The target is a TfoX/Sxy family protein from Flavobacterium frigidarium.

Target sequence: MPYNELLSIRITTILLENNCSFKEKKMFGGITFMINDKMCIGAMQDVIMLRVLPEFYDALLEENDVRPMDFIGRITAGFVYIDAEGFKAERQLKRWVAHGLDFA

Starting binder sequence: QMTFEEKIARYLELAENSPDPGDVDFEELSELAKEIVEEGPDSESEDFEKVLFAAGMLGPAMRR

All structures and binding outcomes here are model predictions, and experiments might show something different.

## Design 1: A61L

The predicted binding call for A61L, against the starting binder, was no change. In the binder's third helix, alanine had no consistent target contact, whereas leucine reached the target's F28. That ring already had several binder partners, so another may have added little. This substitution was dropped, as was any that failed to improve on the best design so far.

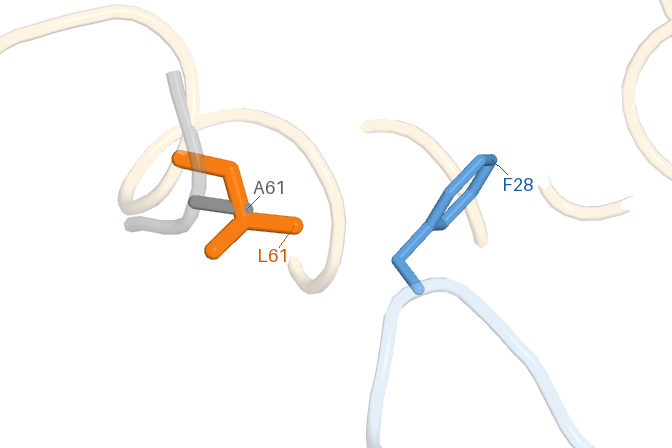
A61L beside target F28, with the old side chain in gray, the new one in orange and target residues in blue. The close-ups each come from a single predicted structure, whose polar contacts are dashed; the text counts only contacts that most of the models share.

## Design 2: S18D

Between the starting binder and the S18D variant, neither was predicted to bind better. The loop serine hydrogen-bonded to the backbone of target F28. Aspartate kept that bond and also touched target M27, so the two small polar residues apparently did much the same job.

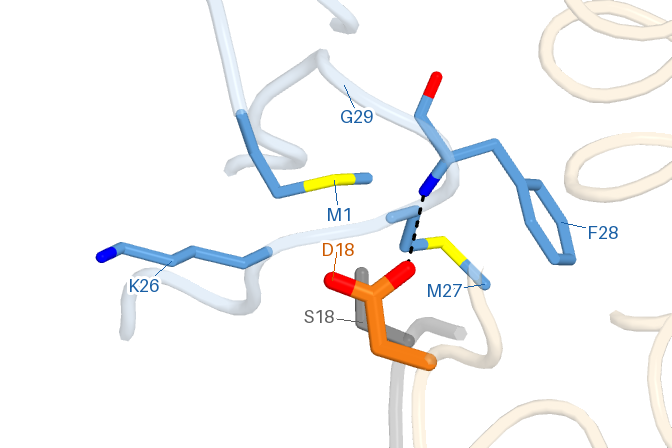
S18D with target K26, M27, F28 and G29.

## Design 3: F53V

With F53V, the binder became neither tighter nor weaker in the model. From the third helix, phenylalanine lay against target T32, M39, C40, I41, G42, M49, R51 and F79, a largely hydrophobic patch on the strands. Valine retained only M39 and F79. The contacts don't explain why giving up so much was tolerated.

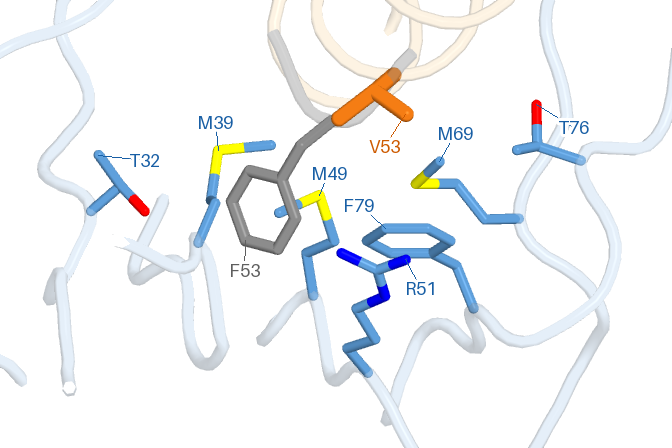
F53V with target T32, M39, M49, R51 and F79.

## Design 4: G56I

The G56I variant was predicted to bind less tightly than the starting binder. This third-helix glycine made a backbone hydrogen bond to target Y81, and with isoleucine the binder could not be placed reliably. A bulky, branched side chain probably doesn't fit where the helix comes so close to the target.

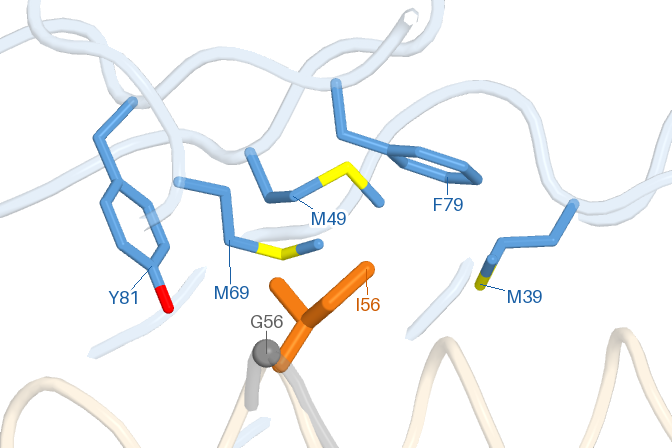
G56I with target M49, M69, F79 and Y81.

## Design 5: L29M/G40A

L29M/G40A left the modelled affinity where it was. In the second helix, methionine took over leucine's contact with target F28, one hydrophobic side chain standing in for another. The loop glycine had only grazed target R74, and alanine found no lasting partner.

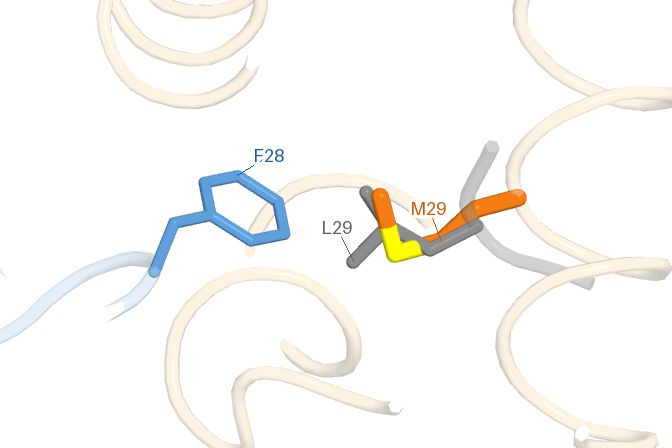
L29M beside target F28.

## Design 6: G56S/M57I

For G56S/M57I, the computed verdict was no change in binding. Serine preserved the backbone bond to target Y81 and nestled against it and M69, suggesting room for a small side chain. Next door, isoleucine kept methionine's contacts with target M44 and M49, lost G30, I31 and G42, and picked up M27. The two effects can't be separated.

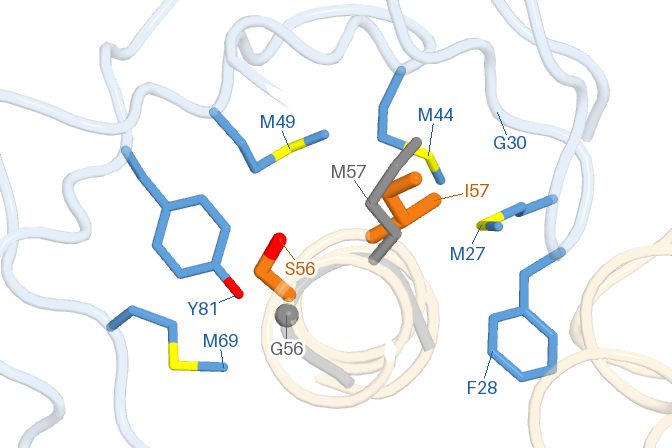
G56S/M57I with target M27, G30, M44, M49, M69 and Y81.

## Design 7: F53T

The model favored neither the F53T variant nor the starting binder. Like valine, the similarly shaped threonine touched only target M39 and F79. Even a small polar residue could apparently replace the ring here.

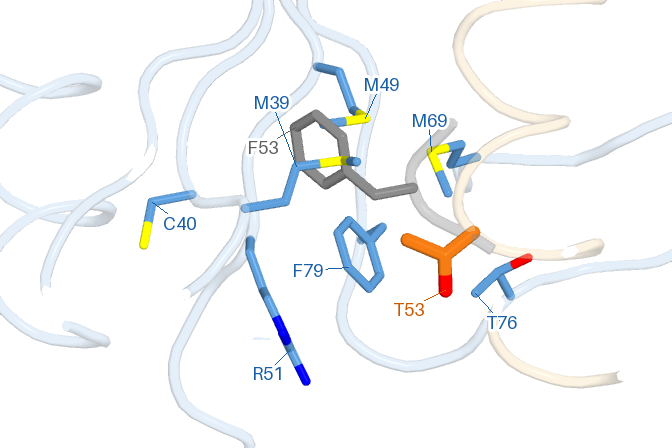
F53T with target M39, M49, R51 and F79.

## Design 8: E49Q

Once E49Q was introduced, the binder was predicted to be tighter, and this became the best design so far. The third-helix glutamate had formed a salt bridge with target R51, and glutamine stayed against that arginine with a hydrogen bond. Shedding a charge may have helped this acidic binder, since a neutral amide costs less to pull out of water. Elsewhere, binder A15 gained a backbone hydrogen bond with target F28, so the cause is uncertain.

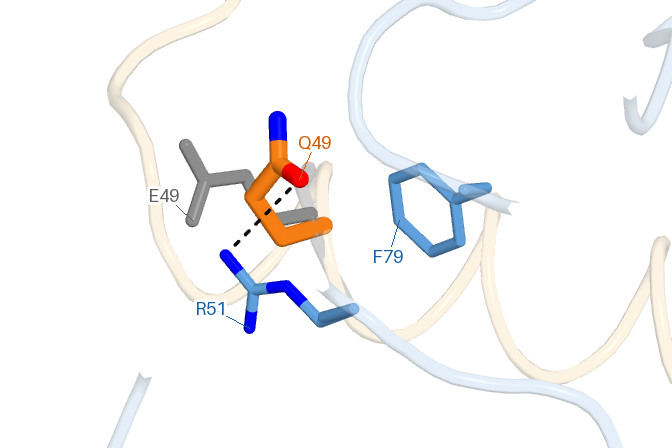
E49Q with target R51 and F79.

## Design 9: V51A/M57I

The V51A/M57I variant was expected to bind far less tightly than the best design so far. No reliable bound structure emerged. M57 had touched target G30, G42, M44 and M49, while V51 had no regular target contact. M57I had been tolerated alongside G56S, which hints that V51 supports the binder's own fold, but V51A was never tested alone.

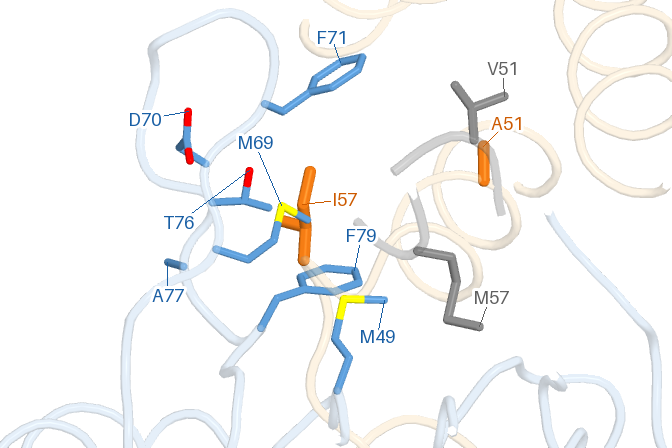
V51A/M57I laid onto the earlier design's pose, with target M49, M69, F71 and F79.

## Design 10: P60V

P60V improved the predicted affinity and was carried forward with E49Q. Proline and valine both sat against target M44 and Y81, so the partners at this position were unchanged. Proline cannot donate a backbone hydrogen bond, and valine may have steadied the third helix while still offering a hydrophobic surface.

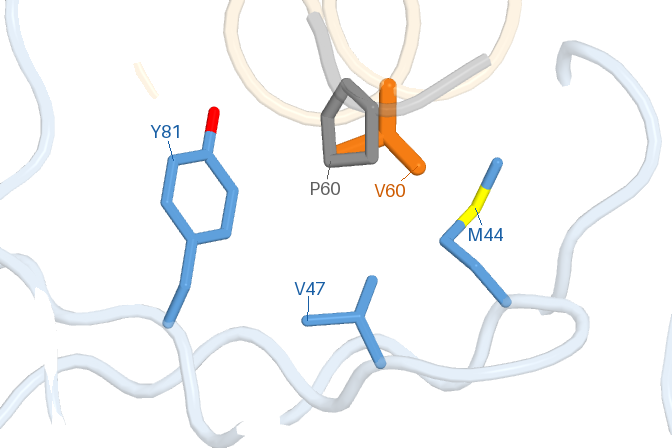
P60V with target M44, V47 and Y81.

## Design 11: Y11L

The predicted call for Y11L was a loss of binding. Tyrosine in the first helix only brushed target F28, and leucine had no persistent target contact. So faint an interaction hardly explains the result, and the ring may also have helped hold the binder in shape.

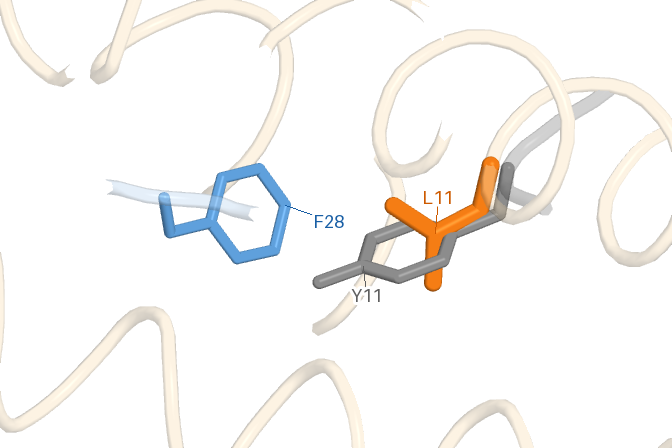
Y11L near target F28.

## Design 12: L12N

Of the L12N variant and the best design so far, the variant was by far the weaker predicted binder. Leucine had made only glancing contact with target M39, and asparagine made none consistently. Nearby, binder A15 lost its contact with target F28, and S18 its backbone bond to that residue. Asparagine is polar and poor at forming helices, so it plausibly unsettled the first helix and the following loop.

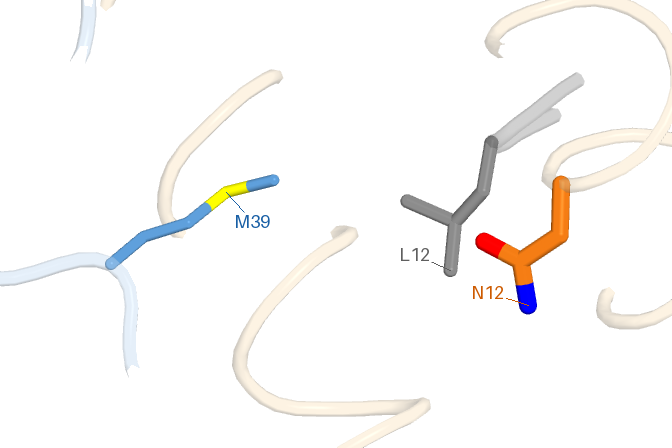
L12N near target M39.

## Design 13: P21G

With P21G in place, modelled binding was neither stronger nor weaker. The loop proline had rested against target F28 and G29, and glycine gave up both. Binder F26 came into contact with target F28, which may have compensated.

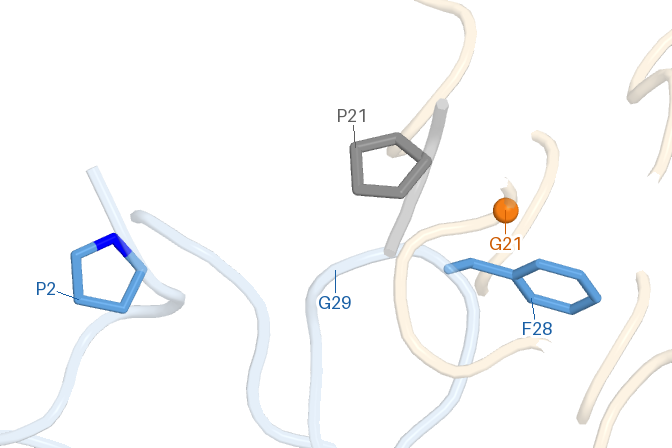
P21G with target P2, F28 and G29.

## Design 14: V37M

The V37M variant was predicted to bind more tightly, and it became the best design so far. From the second helix, both valine and methionine met target F71 and I72. The longer, more flexible methionine may fit this hydrophobic loop better, and it also favors a helix more than valine does. Binder L52 gained a contact with target F71 too.

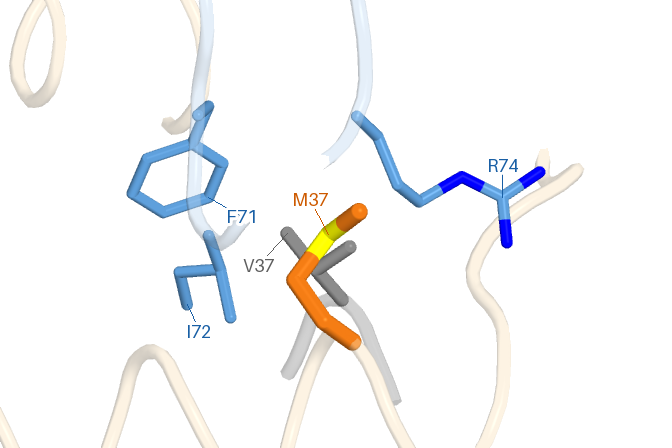
V37M with target F71, I72 and R74.

## Design 15: F53W

Computed affinity was conserved with F53W. Tryptophan kept all of phenylalanine's partners, reached target T32 and L50, and hydrogen-bonded to T32. The site evidently had room for a larger ring, but the extra contacts brought no predicted benefit.

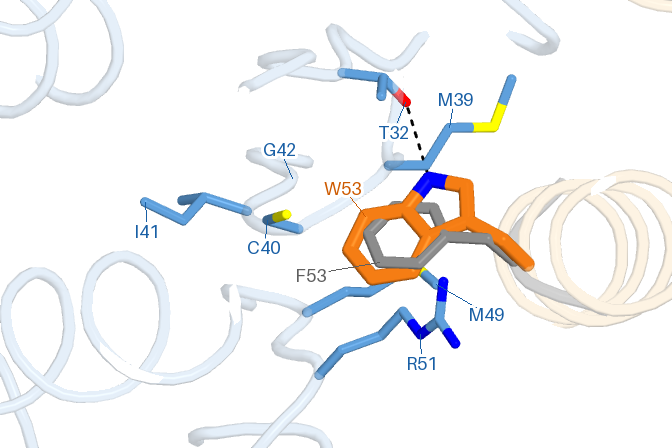
F53W with target T32, M39, C40, I41, G42, M49 and R51.

## Design 16: G59N/A61L

G59N/A61L came out as a predicted gain in binding, and both substitutions were kept. In the third helix, glycine had no stable target contact, while asparagine hydrogen-bonded to the backbone of target D70. Leucine touched target F28, as alanine had by this stage. A61L alone had made no difference in the starting binder, which points toward the asparagine, though the two were not separated in this background.

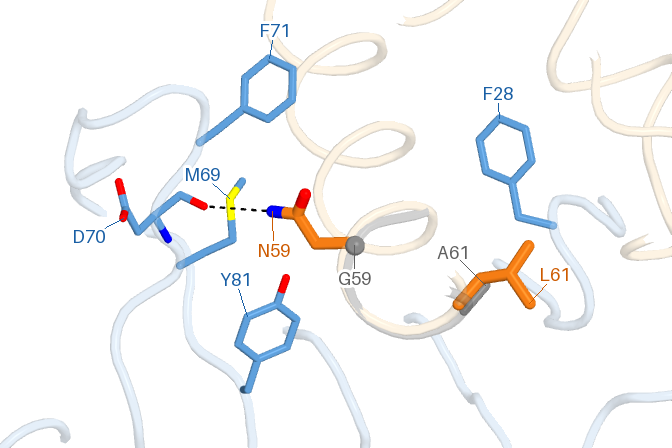
G59N/A61L with target F28, M69, D70, F71 and Y81.

## Design 17: A15I/P21A

Neither the A15I/P21A variant nor the best design so far had the predicted edge. In the first helix, alanine had touched target M27 and F28, but isoleucine met only M27. In the loop, proline's contacts with target P2 and G29 gave way to alanine lightly skimming F28 and G29. These shifts around the F28 loop apparently mattered little in combination.

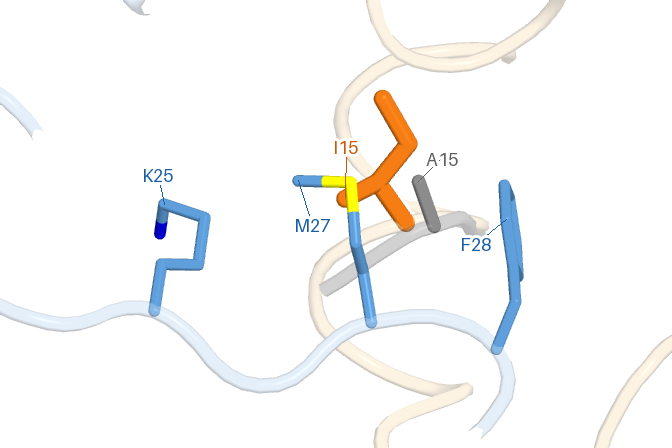
A15I with target K25, M27 and F28.

## Design 18: F53W

With F53W added to the binder now carrying G59N/A61L, predicted binding again grew neither tighter nor weaker. Tryptophan retained phenylalanine's contacts, extended to target L50 and hydrogen-bonded to target T32. Across all the residues tried here, side-chain size seemed to have little influence.

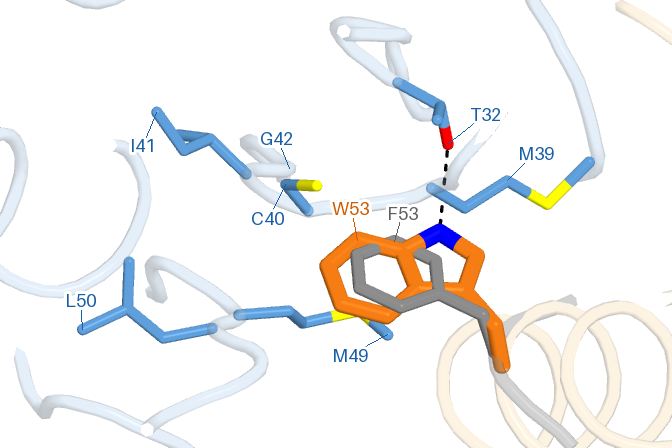
F53W with target T32, M39, C40, I41, G42, M49 and L50.

## The best design overall

Design 16, carrying V37M/E49Q/G59N/P60V/A61L, finished on top. It was predicted to bind far better than the starting binder, with a confidently modelled interface.

Final binder sequence: QMTFEEKIARYLELAENSPDPGDVDFEELSELAKEIMEEGPDSESEDFQKVLFAAGMLNVLMRR

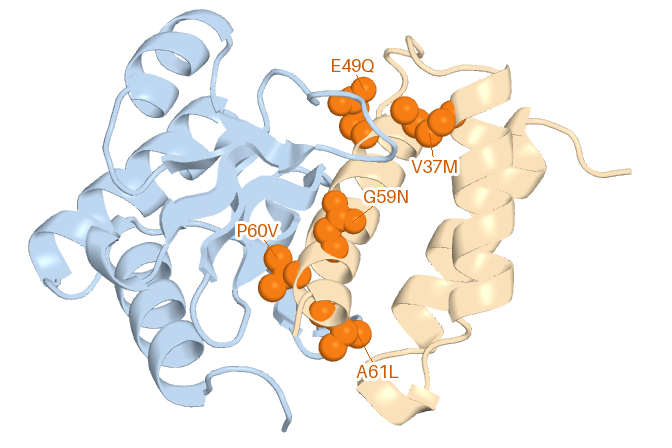
The final complex, with the target in pale blue, the binder in pale orange and side chains that differ from the start as orange spheres.

## What this target wants from a binder

The predictions favor a binder that lays its third helix across the target's strands and holds the hydrophobic loops on either side. Binder A15, S18, V24, L29, L58 and L61 surrounded target F28, while A33, M37, L52 and A55 met target F71. Methionine was preferred to valine at binder position 37.

Along the third helix, the predictions favor neutral glutamine at 49 facing target R51, a very small residue at 56 next to target Y81, and valine over proline at 60 against target M44 and Y81. Asparagine at 59, bonding to the target's D70 backbone, looked useful together with leucine at 61. Binder F53 and M57 covered much of the strand surface, yet position 53 accepted valine, threonine and tryptophan alike.

The changes to avoid, going by the model, are a bulky branched residue at binder position 56, a polar replacement for L12, trading Y11 for leucine, and V51A/M57I together. Binder Y11, L12 and V51 had little or no contact with the target, so they are probably worth keeping for the shape they give the binder.